Mutating a nanobody against hydrogenase maturation factor HypC

The target is hydrogenase maturation factor HypC: MCLGIPGRIVKIDDADKRLATVDVSGVKRQVNVACIIDDDNPIETCVGEWVLVHVGFAMSRIDEAEAAETLRILHELGEAQAEMEAMRASGLQ

The starting nanobody, numbered sequentially along its chain, is: QVQLVESGGGLVQAEGSLRLSCLVSGDWDSIEAMGWYRQAPGKQREFVARIYKSGLTKYADSVRGRFTISKDNSKKTLYLQMGSLQPEDTAVYYCRLIPYDIYWGQGTQVTVSS

In silico complex, binder last:
Amino acid sequence: MCLGIPGRIVKIDDADKRLATVDVSGVKRQVNVACIIDDDNPIETCVGEWVLVHVGFAMSRIDEAEAAETLRILHELGEAQAEMEAMRASGLQ
Amino acid sequence: QVQLVESGGGLVQAEGSLRLSCLVSGDWDSIEAMGWYRQAPGKQREFVARIYKSGLTKYADSVRGRFTISKDNSKKTLYLQMGSLQPEDTAVYYCRLIPYDIYWGQGTQVTVSS
Repeated sequence: MCLGIPGRIVKIDDADKRLATVDVSGVKRQVNVACIIDDDNPIETCVGEWVLVHVGFAMSRIDEAEAAETLRILHELGEAQAEMEAMRASGLQ
Repeated sequence: QVQLVESGGGLVQAEGSLRLSCLVSGDWDSIEAMGWYRQAPGKQREFVARIYKSGLTKYADSVRGRFTISKDNSKKTLYLQMGSLQPEDTAVYYCRLIPYDIYWGQGTQVTVSS
């Protein structure tokens, strides 16, 4: 089971498909940003923003302090998280 | 790849003005957004302003109305015009180029005396 993971959006990959690149602790992933854009917050404004990433989507915008606190908590949960991910991956085989 | 040099910092009296510059070399067109952050002694770095490729801007609440971010594509230069400066604006100011902002440079010092 995966918790929401903070990442920072660094590039818009495809505006029509609402895809952007997020940097999660140095590892870049592509995510869908449809949940965090609207007429007042066009897709371009995602660049430089911190977001919570879940299941390939940017679920919400968060500030830098919130991102840092969440990453700290996730680091402390690392053993439990890794065991849960291993159980999930094993079930998919 | 890109490189940058910040300049324009200095000592200024309260209510004064300064203009910071960030001269970029390399692939200007690959930069997705450009901005300024600052760090005061003993405090965490904080966002100041950002300008996107389209010219849209975003400002921290603490500087809205006093600072103006702009860019000059022909000179490959990002600017921060700072007006109505207060002692609380004293910090090292850093130019940040997304996605080329993994490491922090030396920045440019702004000191506002009362």

All structures and binding effects described here come from computation rather than measurement.

Variant 1. The predicted affinity of L56I+I98W is higher than that of the starting design. L56 only grazes the target, whereas I56 rests against target T45. In CDR3, W98 covers target V10, V47 and G48 as I98 does, but with a broad ring that plausibly suits this nonpolar patch. Binder E32, Y37 and R50 gain hydrogen bonds, while the losses include the salt bridge from binder D101 to target R8. Neither mutation can be credited alone, and both pass into the incumbent, the best design so far.

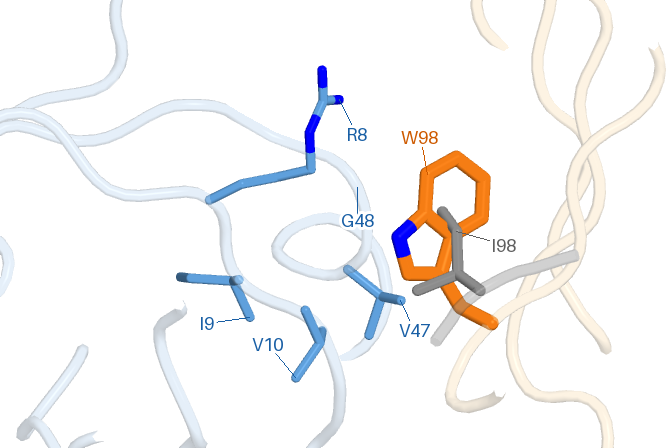
I98W beside target R8, V10, V47 and G48, with the old side chain gray, the new one orange and target residues blue. In every panel, a dashed line is a polar contact in that particular model; the discussion ignores those that don't recur across predictions.

Variant 2. With P99T, the binder is expected to bind far less tightly than the incumbent. P99, in CDR3, lies against target K11, and the threonine variant has no reliably placed complex. Proline restricts the backbone, so it may hold the loop and neighbouring W98 in position.

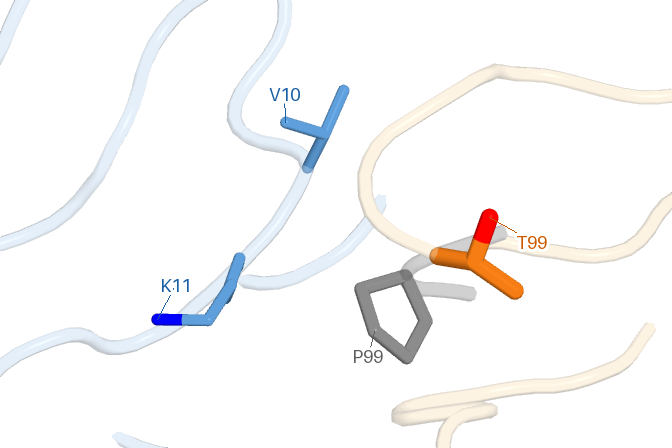
P99T beside target V10 and K11.

Variant 3. By the model's reckoning, R50Q+S54M is a much weaker binder than the incumbent. In CDR2, R50 forms a salt bridge with target E49 and a hydrogen bond to the backbone of target G48, while S54 hydrogen-bonds to target E44. Glutamine lacks the charge and methionine the hydroxyl. Either loss could matter, but the variant's placement is too uncertain to show what survives.

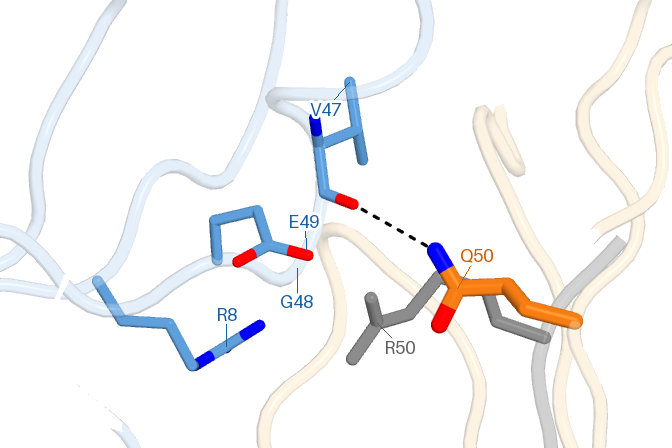
R50Q beside target R8, V47, G48 and E49.

Variant 4. With P99Y, the binder is predicted to hold the target far less firmly than the incumbent does. No dependable binding arrangement emerges when tyrosine takes the place of proline next to target K11. Since both a small and a large replacement fare badly, backbone shape is a likelier explanation than size.

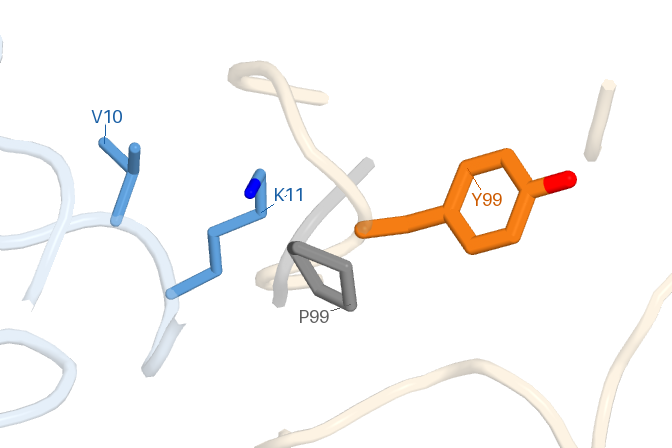
P99Y beside target V10 and K11.

Variant 5. The computed result for E32D+R50K is a large setback against the incumbent. E32, in CDR1, leans on target K11 and hydrogen-bonds to the backbone of target I12. Both mutations preserve charge, yet the variant cannot be placed with confidence. Aspartate may be too short, or lysine may be unable to engage target G48 and E49 together as arginine does.

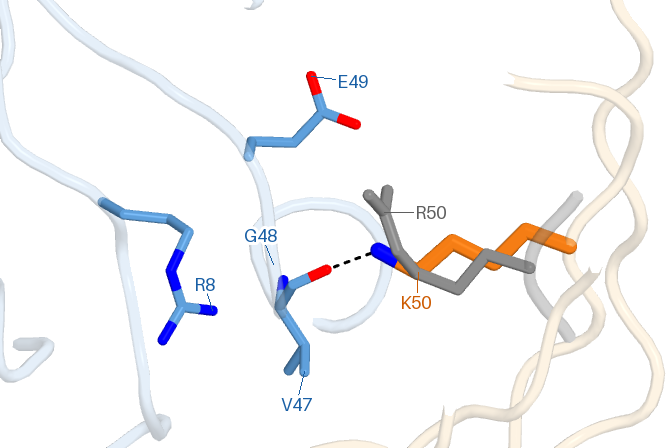
R50K beside target R8, V47, G48 and E49.

Variant 6. Carrying Y52R+D101A, the binder is severely impaired in predicted binding relative to the incumbent. Y52, in CDR2, lies across target E44, T45 and V47 and hydrogen-bonds to the backbone there. D101, in CDR3, pairs with target K28 in the incumbent. The variant gives up both the ring and the acidic group and has no trustworthy pose, leaving their separate effects unknown.

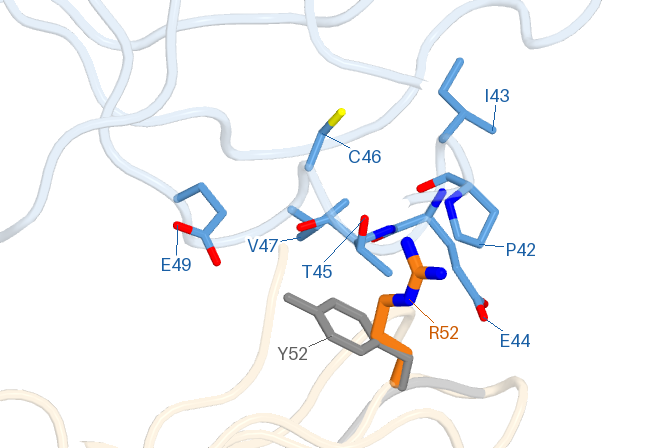
Y52R overlaid on the earlier design's pose, near target E44, T45 and V47.

Variant 7. The affinity of K58H appears, in the prediction, far lower than the incumbent's. K58, in CDR2, forms a salt bridge with target E49, though it also sits near the like-charged target R61. Histidine is shorter and mostly neutral, so it probably forfeits the bridge, although the modelled complex is too uncertain to confirm this.

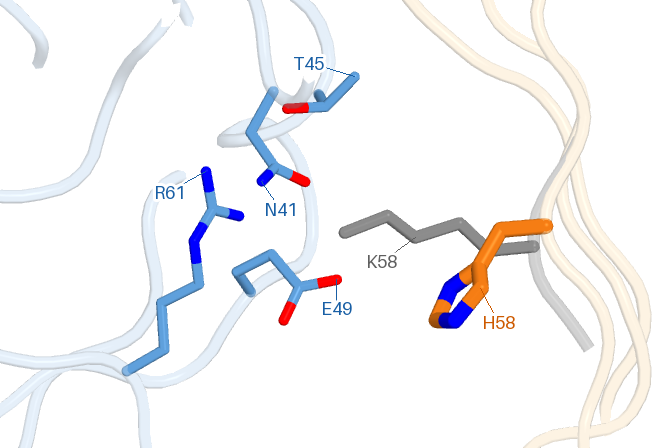
K58H beside target N41, T45, E49 and R61.

Variant 8. With I56G, the binder is expected to bind much less tightly than the incumbent. Glycine removes the CDR2 side chain that rests on target T45 and makes the backbone more flexible. Either effect could explain why no well-defined complex is found.

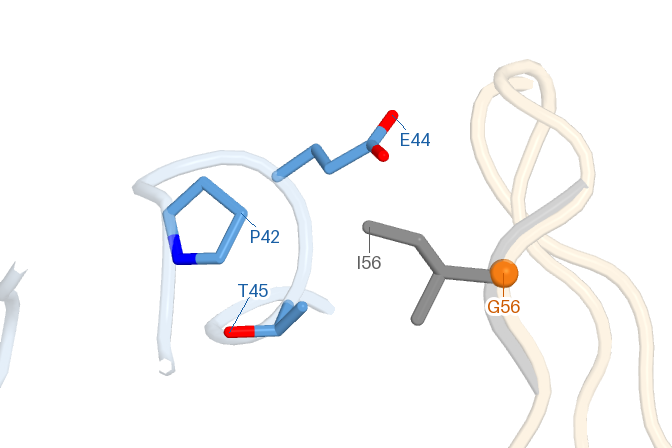
I56G overlaid on the earlier design's pose, near target P42, E44 and T45.

Variant 9. The model rates A33I a far weaker binder than the incumbent. The methyl group of A33, in CDR1, sits against target V47, while the isoleucine variant has no convincing fit. A nonpolar contact does not always benefit from more bulk, and there may be little room here.

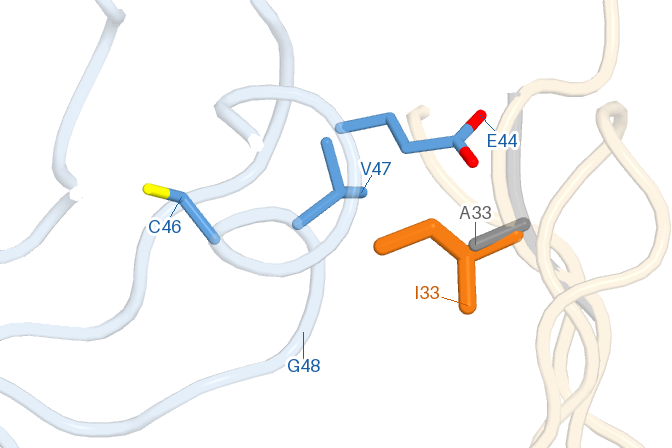
A33I overlaid on the earlier design's pose, near target C46, V47 and G48.

Variant 10. With Y52W, the binder is predicted to hold the target more firmly than the incumbent does. Tyrosine hydrogen-bonds to the target backbone at T45 and V47, whereas tryptophan does so at E44 and V47, still covering target E44 and T45. The larger ring may fit this stretch better. Elsewhere, binder K58 is no longer close to target R61, and binder D101 trades its bridge with target K28 for proximity to the like-charged target D23. The incumbent becomes Y52W+L56I+I98W.

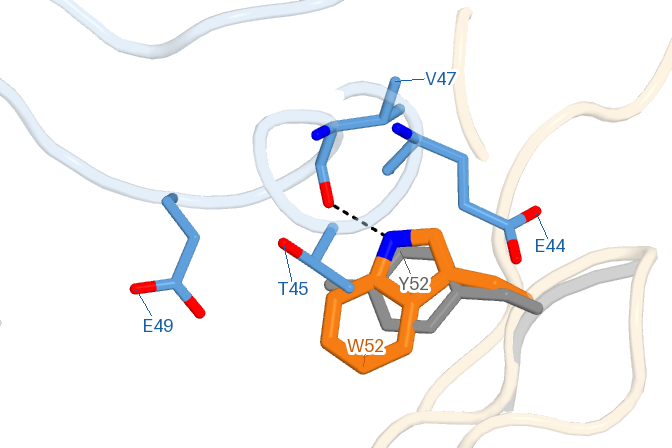
Y52W beside target E44, T45, V47 and E49.

Variant 11. For E32I, the prediction is a major setback against the new incumbent. E32 now touches target K11 and V47 and retains its hydrogen bond to the backbone of target I12. An isoleucine side chain cannot make that bond, and the variant's position is unresolved. This suggests that a polar group matters here.

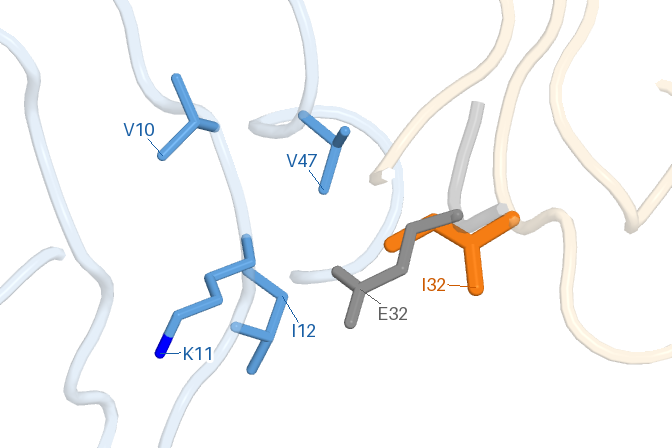
E32I beside target V10, K11, I12 and V47.

Variant 12. Carrying W52S+K53Y, the binder is greatly impaired in modelled binding compared with the incumbent. S52 touches and hydrogen-bonds to target E44, but lacks tryptophan's contact with target T45 and its bond to the backbone of target V47. Next door in CDR2, K53 only brushes target E44, and Y53 finds no consistent partner. Losing the ring at 52 is a plausible cause, though K53Y may contribute.

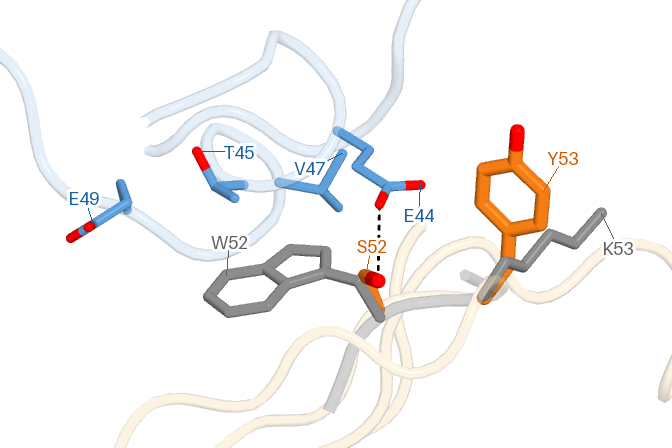
W52S+K53Y beside target E44, T45, V47 and E49.

Variant 13. The computed affinity of S54H+I56L is much lower than the incumbent's. S54 hydrogen-bonds to target E44 through both backbone and side chain, and I56 now nestles against target P42, E44 and T45. The variant yields no reliable complex. Histidine may crowd the serine site, or leucine's different branching may fit less well, although leucine is compatible with a modelled interface in the starting design.

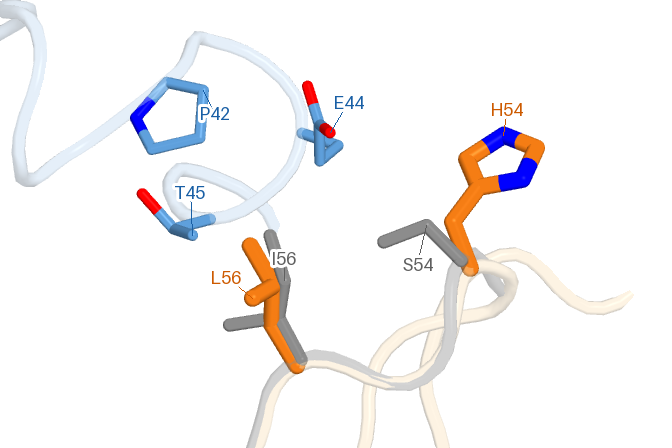
S54H+I56L beside target P42, E44 and T45.

Variant 14. With I56S, binding is expected to be far weaker than the incumbent's. Small, polar serine offers little to replace isoleucine's packing against target P42, E44 and T45, and no clear binding mode emerges. Together with I56G, this points to a need for bulk at this position.

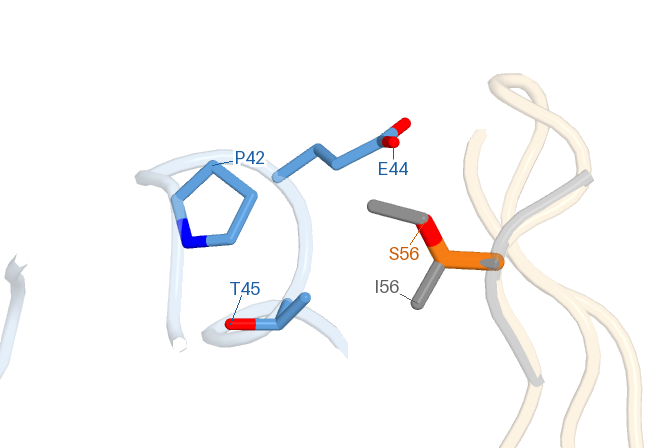
I56S overlaid on the earlier design's pose, near target P42, E44 and T45.

Variant 15. By the model's estimate, W52Y+S54R is a much weaker binder than the incumbent. Y52 recovers its earlier contacts, while R54 merely skims target E44 and loses serine's hydrogen bonds. An opposite charge nearby thus does not guarantee a salt bridge. Because the variant also reverses the favorable Y52W, the drop cannot be assigned to S54R alone.

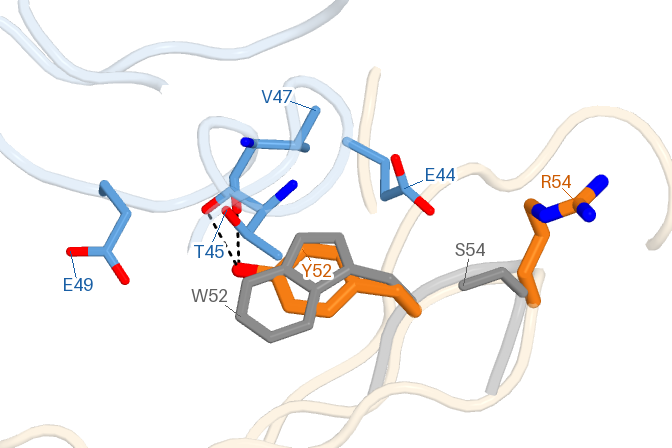
W52Y+S54R beside target E44, T45, V47 and E49.

Variant 16. With I56H, the binder is predicted to hold the target less firmly than the incumbent does. H56 keeps contact with target P42 and T45 but loses target E44, and binder K58 gains packing against target E49. The penalty is milder than with glycine or serine, perhaps because histidine supplies bulk, though in a flatter and more polar form than isoleucine.

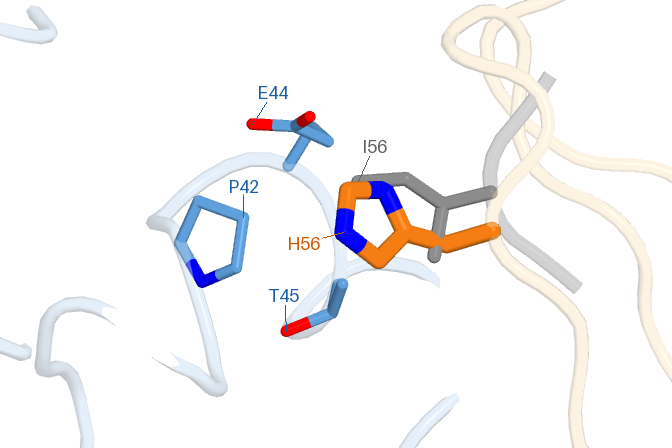
I56H beside target P42, E44 and T45.

Variant 17. The computed result for K53P is an improvement on the incumbent. Proline, like lysine, scarcely reaches target E44. Binder K58 gains packing against target E49, and binder I56 loses it against target E44. These contacts do not readily explain the gain, which may come from a stiffer CDR2. The mutation is kept.

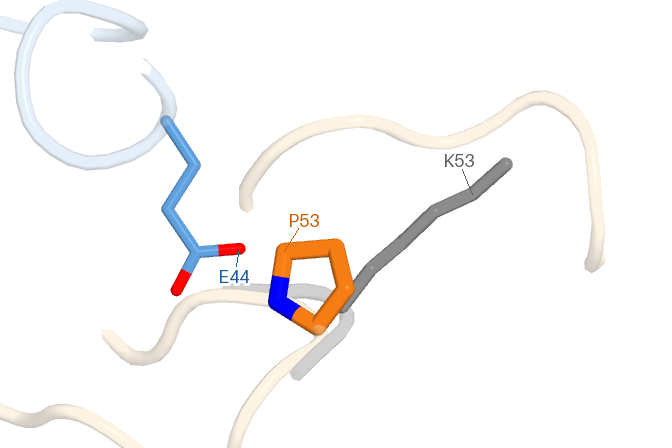
K53P beside target E44.

The best design overall is Y52W+K53P+L56I+I98W, which has a confidently modelled interface and is predicted to bind far better than the start. Its sequence is: QVQLVESGGGLVQAEGSLRLSCLVSGDWDSIEAMGWYRQAPGKQREFVARIWPSGITKYADSVRGRFTISKDNSKKTLYLQMGSLQPEDTAVYYCRLWPYDIYWGQGTQVTVSS

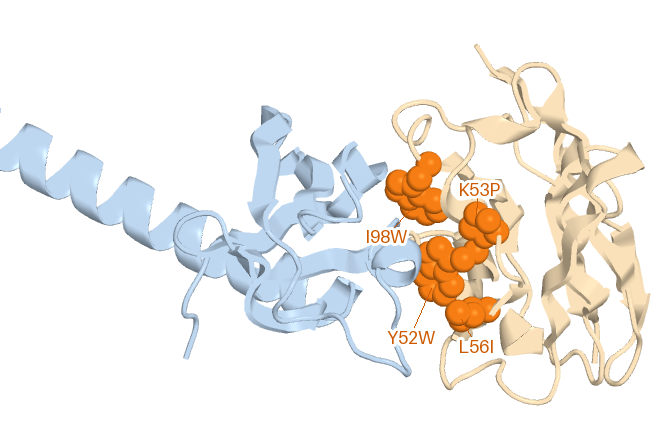
The final complex, with the target pale blue, the binder pale orange and side chains that differ from the start as orange spheres.

The predictions favor a binder that covers two neighbouring patches of HypC with large aromatic side chains. Binder W52 lies on target E44 and T45 and hydrogen-bonds to the nearby backbone. Binder W98, tested only together with L56I, lies on target R8, V10, V47 and G48. Around them, the preferred binder residues are a bulky, nonpolar isoleucine at 56 against target P42 and T45, a small alanine at 33 against target V47, and prolines at 53 and 99, probably for loop shape.

The favored polar contacts seem to depend on geometry as well as charge. Binder R50 and K58 pair with target E49, binder S54 hydrogen-bonds to target E44, and binder E32 reaches the backbone of target I12. On the binder, the predictions argue against small or polar residues at 56, isoleucine at 32 or 33, histidine at 58 and replacing P99. With less certainty, because the mutations come in pairs, they also argue against changing R50 or S54, or removing the aromatic ring at 52.